Editing an antibody Fv against a DUF982 domain-containing protein

A helical arginine, met by both an aspartate and a phenylalanine of the starting antibody, marks the binding site on this DUF982 domain-containing protein from the Rhizobium/Agrobacterium group. Around it lie other charged side chains, nonpolar helix surface and a short loop. All structures and binding effects here are model predictions, and experiments might show otherwise.

Target sequence: MELGGIGKYRVVRNTREAAECLLDQWPVHDGTAYKAAIRMCRHVLCGEQPVDYARQDFIAAAVEAFIHVDQPRF

Starting antibody: VH: EVQLLESGGGLEQPGGSLRLSCVVSGFTVGSAGMNWVRQAPGKGLEWVAIILQIGGNTYHADSVKGRFTISRDDSKNTLFLQMNNLRAEDTAVYYCTTPPYDPYLGAFAFWGQGTLVTVSS VL: DIVMTQSPLSLPVSPGEPASISCRSTQSLLFLGLNFLDWYLQKPGQSPQLLIYLASDRFSGVPDRFSGSGSGTYFTLKISRVEAEDFGVYYCVQDYDVSKTFGQGTKLEIK

Co-folded model of the target and the binder:
């Protein structure tokens, strides 16, 4: 996935790495999709939801923040 | 507009069985996680079970695990709760619930009117 | 499981007065800067309705007289000026674990 500024690139392989991106590299922390992605990451990490839901919500948060996503790994 | 309509409650003996239904309109049952929550007369709210959006995985509260089974029928847009080996403590109003409309911000944003289950000798 | 404890269990108020309800959890509900605690109101004869999610965010259509605050293990719901439609039972619920434990409820009732 290409995250952050132009030319920055990060591979996201699992839910924990997605959560780290949401914490460390997100331009805006008040978006509805951003908060939904964090909530879904928690639910996936506690075993309540399948990993694919975190991937879907992570992509939605990226769209909300205008971040390009290229073939998410998880 | 999202609407949830529970049915199938009634009077049953301990050890008996009931099947609750929740007919959903305004969205597709399989497009969001769906829950059952119950409230015993004069008591607080207790979460019972969830069925996930994709894959259909289910989780149940310890108090009902092994006796109750949540399920859905996407073709009928209906959520179910199969209740076996009923006990007096299962007496409650049962609600089906869905998360908030656009974002995945809570598990209990939309509620039905509830259906009463009474278990007594 | 996470135990949620509300205080008070009964809160008589007159319309126009402020109200404050607390909720305490046996472990932190904080994850990545967000607190996984929701507030619901159940009015007499009605199904519960979401008021506040993630400790402090108002659900769509909820008046700004309702505010939520707190972090970690201690949370507060405040009503700046109670109106007739606000009477009922308030619940906190944790959404941190798969088991969605509720507080006992706080009955907001006319003084």

Antibody residues carry H: for the heavy chain or L: for the light chain and are numbered sequentially along each; target residues have no prefix. Each design is compared with the parent sequence, the best one up to that point.

The first design is H:Ala107Gln/L:Leu32Tyr. H:Ala107, in CDR-H3, has no stable contact, while L:Leu32, in CDR-L1, rests on Ala19, Leu23 and Ile38. Against the parent sequence, the predicted advantage lies with the variant by a wide margin, and both edits are carried forward. The tyrosine keeps the leucine's contacts and adds Glu20, and the glutamine grazes Arg39, His43 and Glu48. Broader coverage of the helices may help, but the pose also shifts, so neither edit can be credited alone.

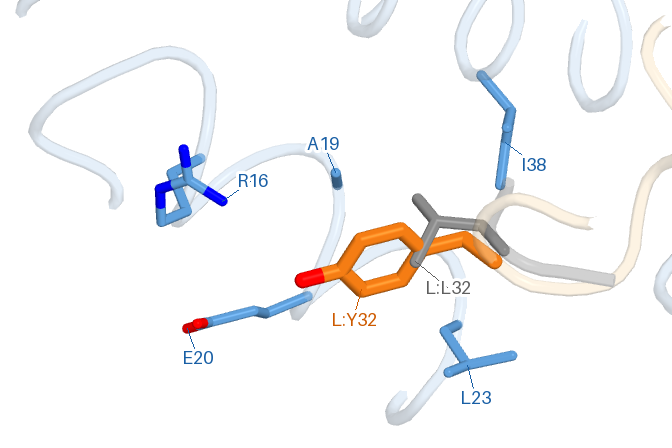
L:Leu32Tyr is shown with the old side chain in gray, the new one in orange, and target residues Arg16, Ala19, Glu20, Leu23 and Ile38 in blue. Only one of the repeated predictions is pictured each time, with dashes for its possible hydrogen bonds; only those that persist from model to model count as bonds in the text.

L:Tyr96Ser/L:Lys100Asn alters CDR-L3, where the tyrosine lies against Arg42 with a backbone hydrogen bond and the lysine forms a salt bridge with Glu48. This binder is predicted to stick to the target far worse than the parent sequence. Serine only brushes Arg42, and asparagine makes no lasting contact. Losing a ring against the arginine, losing the charge pair, or both could account for the drop.

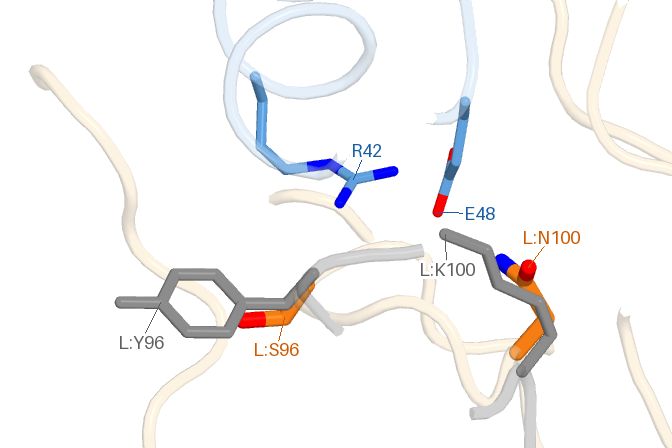
L:Tyr96Ser and L:Lys100Asn are shown with Arg42 and Glu48.

H:Leu52Ile/L:Tyr32Leu changes a CDR-H2 leucine that contacts Gly47 and Glu48, along with the tyrosine spanning Ala19, Glu20, Leu23 and Ile38. The model expects binding to fall. The isoleucine sits against Gln49 instead, and the restored leucine misses Glu20. The shorter reach at L:32 is a plausible cause, although the heavy-chain edit may contribute.

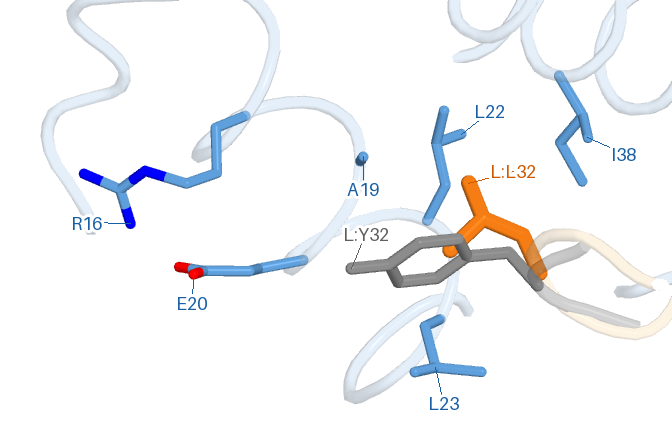
L:Tyr32Leu is shown with Arg16, Ala19, Glu20, Leu22, Leu23 and Ile38.

In L:Leu54Ile/L:Asp95Trp, the original leucine touches Lys35 and Arg39. The aspartate pairs with Arg39 and hydrogen bonds to His43, though it lies near the like charge of Glu48. In comparison to the parent sequence, this binder shows a large predicted loss of affinity. Tryptophan lies against Arg39 and His43 without either polar bond, and isoleucine reaches only Lys35. Both edits take something from Arg39, which suggests that bulk is a poor substitute for its existing partners.

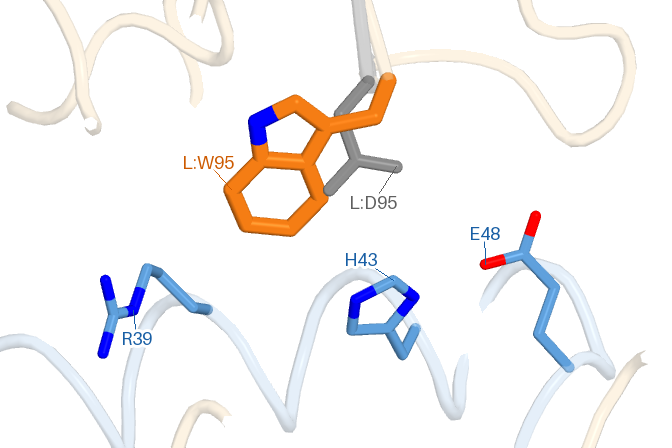
L:Asp95Trp is shown with Arg39, His43 and Glu48.

L:Phe31Gly/L:Asp57Asn replaces a ring seated on Ile38, Arg42 and Leu45 and an aspartate that forms a salt bridge with Lys35. Following these edits, the binder is expected to hold the target much less tightly. Glycine makes no stable contact, asparagine retains only a hydrogen bond to Lys35, and L:Tyr32 leaves Glu20. Uncovered nonpolar surface and the missing charge pair may both be costly.

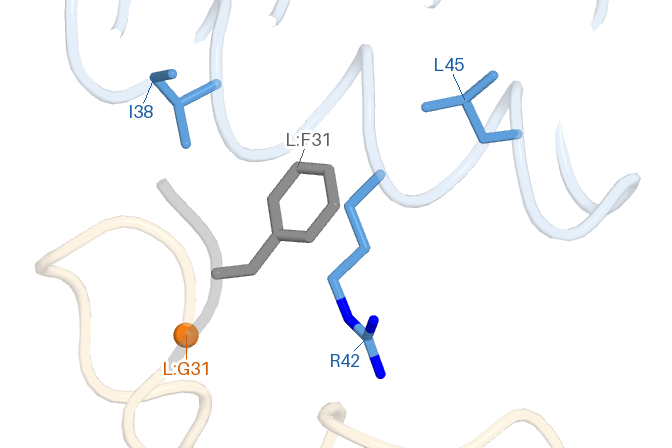
L:Phe31Gly is shown with Ile38, Arg42 and Leu45.

H:Pro99Thr/L:Phe36Val involves a proline that skims Gln49 and a phenylalanine lying across Ile38, Arg39 and Arg42. Predicted binding against the parent sequence is roughly a tie, and the edits are not kept. Threonine still skims Gln49, and valine has only a faint contact with Arg42. L:Asp95 gains a salt bridge and a backbone hydrogen bond with Arg42, which may offset the lost packing.

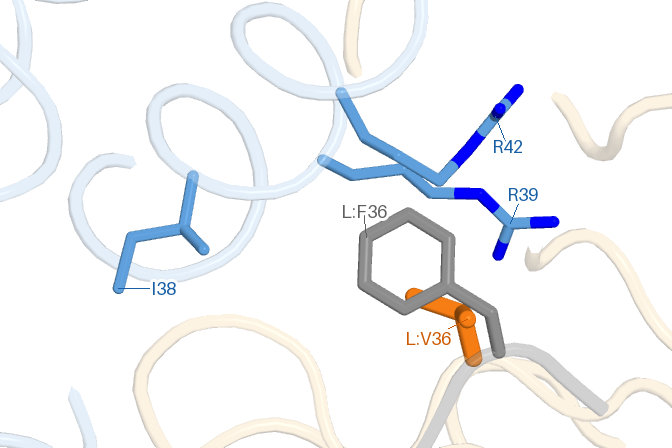
L:Phe36Val is shown with Ile38, Arg39 and Arg42.

H:Pro103Tyr/L:Leu34Tyr enlarges a proline resting on Ala36 and a leucine resting on Lys35 and Ile38. This binder is predicted to stick about as well as the parent sequence, which stays in place. H:Tyr103 contacts Arg39 and Met40 and hydrogen bonds to His43. L:Tyr34 adds packing on the target's Tyr34 and a hydrogen bond to the His29 backbone. L:Tyr32 loses Ile38, but the contacts do not clearly explain why so many additions bring no gain.

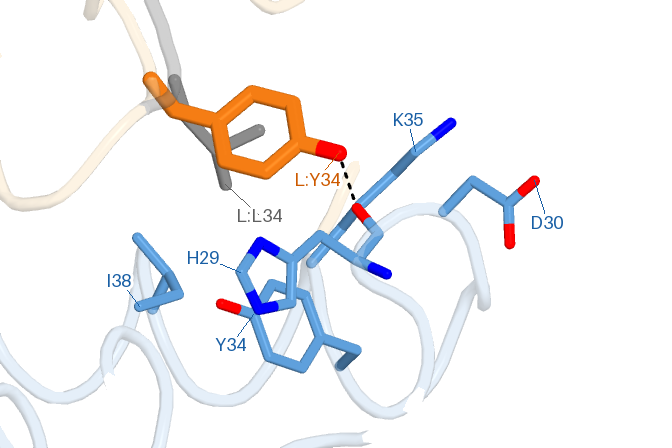
L:Leu34Tyr is shown with target residues His29, Asp30, Tyr34, Lys35 and Ile38.

L:Leu34Tyr/L:Val98Tyr again changes the leucine on Lys35 and Ile38, now with a valine in light contact with Cys46 and Glu48. The model expects binding to fall sharply. It cannot place this antibody reliably, so there are no new contacts to interpret. Since L:Leu34Tyr was tolerated in the previous pairing, suspicion falls on the bulk at L:98 or on the combination.

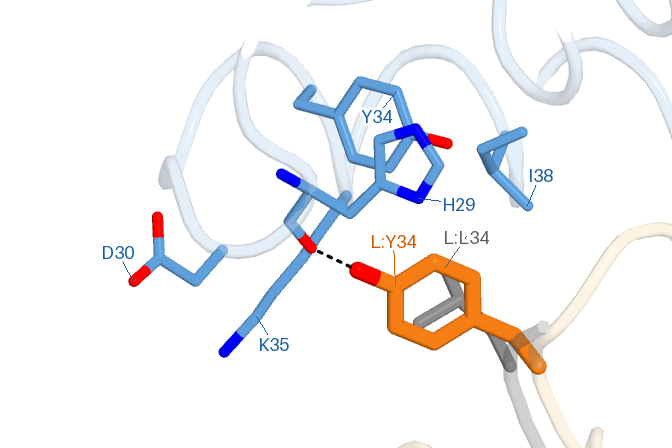
L:Leu34Tyr is shown with target residues His29, Asp30, Tyr34, Lys35 and Ile38.

H:Gln107Asp/L:Tyr32Arg puts charges in place of the glutamine near Arg39, His43 and Glu48 and the tyrosine on Ala19, Glu20, Leu23 and Ile38. Relative to the parent sequence, the computed loss of affinity is large. No dependable binding arrangement emerges. Arginine may suit the mostly nonpolar patch poorly, and aspartate may be repelled by Glu48, but both explanations are conjecture.

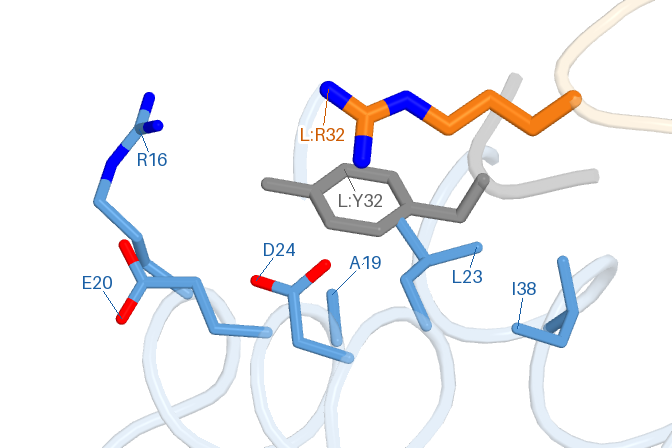
L:Tyr32Arg is shown with Arg16, Ala19, Glu20, Leu23, Asp24 and Ile38.

L:Tyr32His changes only the tyrosine on that same patch. Following this edit, the binder is predicted to bind less tightly. Histidine keeps Ala19, Leu23 and Ile38 but, like leucine, misses Glu20. A ring alone appears insufficient, and tyrosine's greater length probably matters.

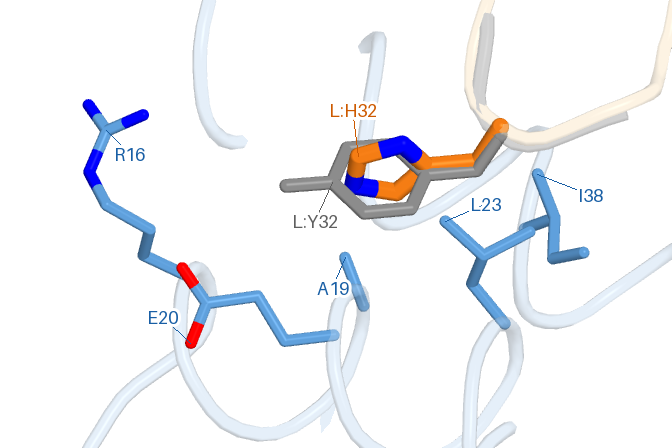
L:Tyr32His is shown with Arg16, Ala19, Glu20, Leu23 and Ile38.

L:Asp57Pro replaces the CDR-L2 aspartate paired with Lys35. In predicted binding, the advantage goes to the parent sequence. Proline has no charge and scarcely meets the lysine. Together with the earlier design containing asparagine here, this suggests that the salt bridge is useful, although proline could also constrain the backbone.

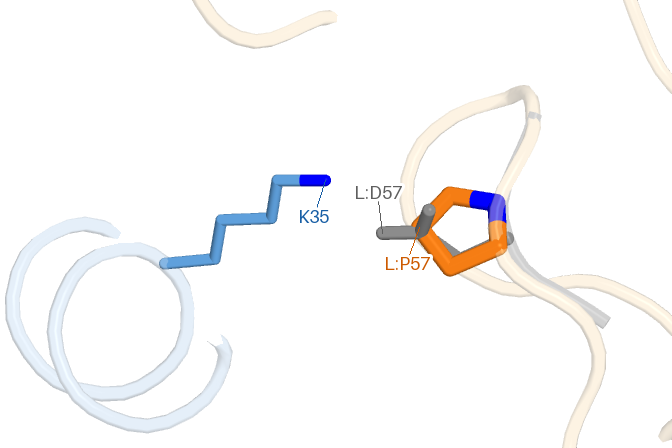
L:Asp57Pro is shown with Lys35.

L:Tyr32Asn puts a small amide in place of the ring covering Ala19, Glu20, Leu23 and Ile38. This binder is expected to stick worse than the parent sequence. Asparagine touches Ala19 and Ile38 and hydrogen bonds to the Ala19 backbone, but gives up Glu20 and Leu23. The new bond apparently does not repay the lost coverage.

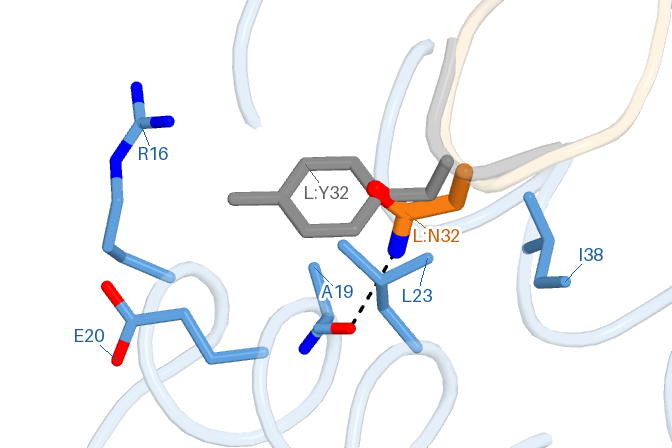
L:Tyr32Asn is shown with Arg16, Ala19, Glu20, Leu23 and Ile38.

H:Gln53Asn shortens a CDR-H2 residue whose backbone hydrogen bonds to that of Gly47. The model expects binding to hold about level, and the edit is not adopted. Asparagine bonds to the Glu48 backbone instead, so the design probably trades one link to the target loop for a similar one.

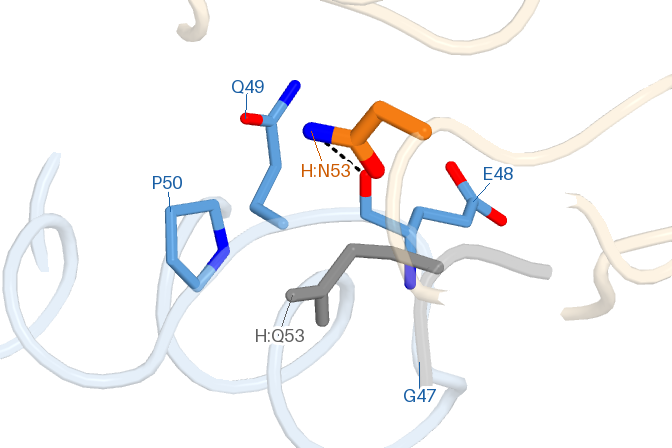
H:Gln53Asn is shown with Gly47, Glu48, Gln49 and Pro50.

L:Phe36Asp substitutes an acid for the ring lying on Ile38, Arg39 and Arg42. Compared with the parent sequence, the binder shows a predicted loss of affinity. The aspartate forms salt bridges with both arginines, but leaves Ile38, and L:Tyr96 stops packing on Arg42. The design with valine here shed similar packing and stayed level, so the likelier cost is burying a charge, with its lost hydration, beside nonpolar surface.

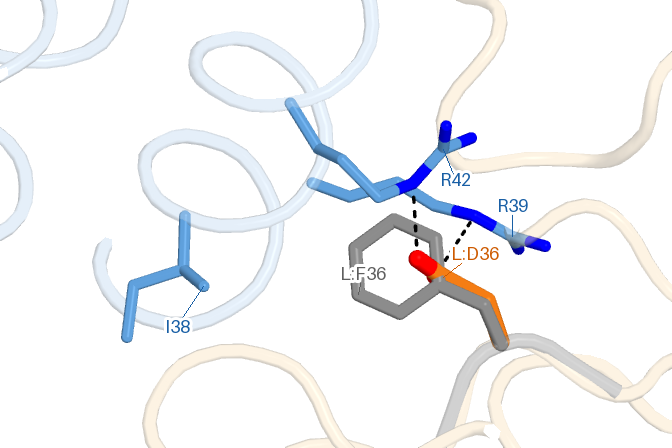
L:Phe36Asp is shown with Ile38, Arg39 and Arg42.

L:Asp97Asn neutralizes an aspartate that lies just within reach of Arg42 and Glu48. Following this edit, the binder is expected to bind about as tightly as the parent sequence, which is retained. Asparagine hydrogen bonds to Arg42. Between opposite target charges, an acid may offer little net benefit over an amide.

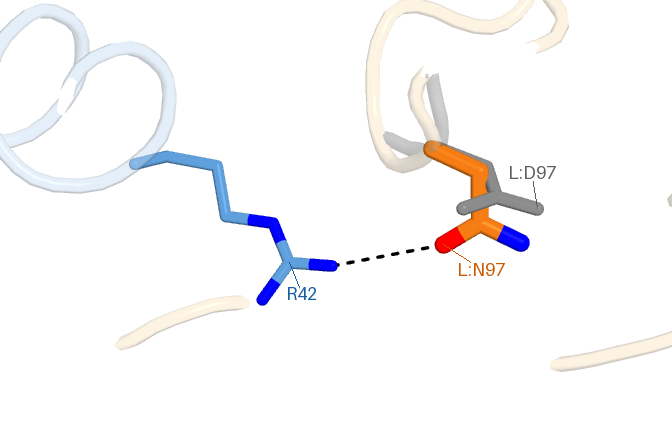
L:Asp97Asn is shown with Arg42.

L:Asn35Ser changes a CDR-L1 residue with no stable target contact. Against the parent sequence, the predicted advantage goes to the variant, and the edit is carried forward. Serine also stays clear of the target, but H:Leu105 gains a backbone hydrogen bond to Arg39 and L:Asp57 packs against Lys35. The effect is presumably indirect, perhaps through loop shape, and the contacts do not settle it.

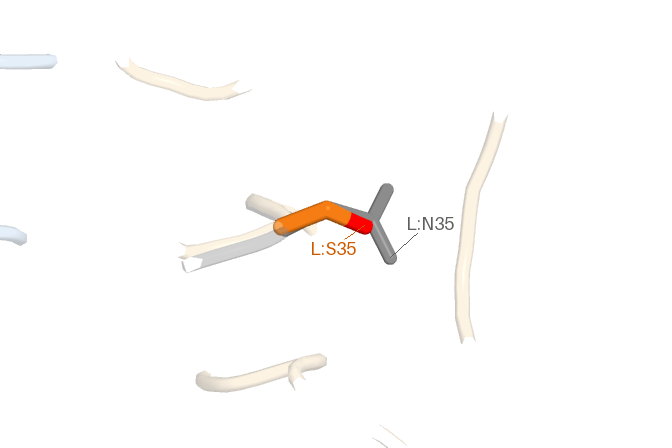
L:Asn35Ser is shown with no target residue close enough to be drawn.

H:Pro99Arg replaces the CDR-H3 proline that skims Gln49. This binder is predicted to stick better than the parent sequence, and the edit is kept. Arginine forms a salt bridge with Glu48, a hydrogen bond with His43 and a backbone hydrogen bond with Gln49. H:Tyr101 now reaches the target's Asp57, and H:Gln107 engages Arg39 and Met40. These gains apparently outweigh the nearby positive charge of Arg39 and the loss of the H:Leu105 bond and the H:Leu52 contact with Glu48. Threonine, tried earlier, lacks this reach and charge.

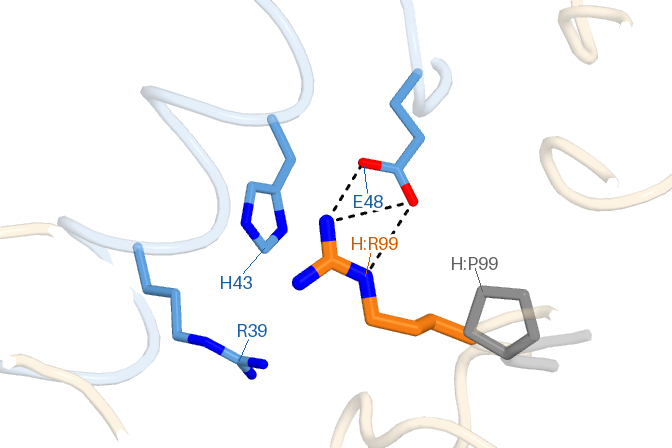
H:Pro99Arg is shown with Arg39, His43 and Glu48.

The best design overall carries H:Pro99Arg/H:Ala107Gln/L:Leu32Tyr/L:Asn35Ser. It is predicted to bind far better than the starting antibody, and its interface is modelled with confidence.

Final antibody: VH: EVQLLESGGGLEQPGGSLRLSCVVSGFTVGSAGMNWVRQAPGKGLEWVAIILQIGGNTYHADSVKGRFTISRDDSKNTLFLQMNNLRAEDTAVYYCTTRPYDPYLGQFAFWGQGTLVTVSS VL: DIVMTQSPLSLPVSPGEPASISCRSTQSLLFYGLSFLDWYLQKPGQSPQLLIYLASDRFSGVPDRFSGSGSGTYFTLKISRVEAEDFGVYYCVQDYDVSKTFGQGTKLEIK

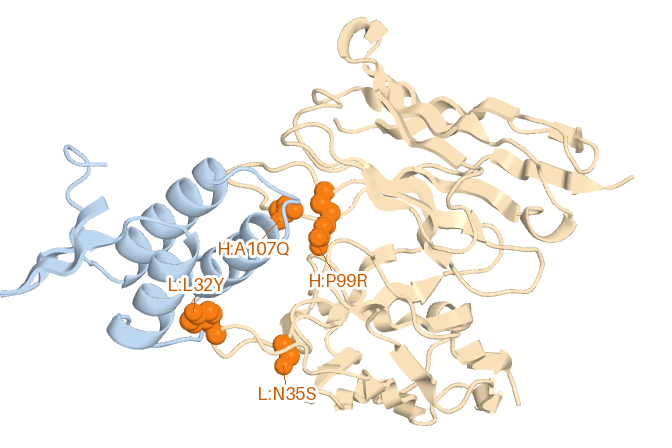
The whole final complex is shown with the target in pale blue, the antibody in pale orange and side chains that differ from the start as orange spheres.

The predictions favor a binder that covers the target's nonpolar helix surface and places charges selectively. Tyrosine is preferred at L:32, spanning Ala19, Glu20, Leu23 and Ile38, and a long cationic side chain at H:99, reaching His43 and Glu48. An acid suits L:57 opposite Lys35, and serine is favored over asparagine at L:35. Evidence from paired edits supports keeping L:Phe31 on Ile38 and Leu45, L:Tyr96 on Arg42, L:Leu54 and L:Asp95 on Arg39, L:Lys100 on Glu48, and H:Gln107 beside His43. Similar polar residues are tolerated at H:53 and L:97. The predictions argue against smaller side chains at L:32, an acid in place of the nonpolar residue at L:36 and, less certainly, bulky rings at L:95 or L:98.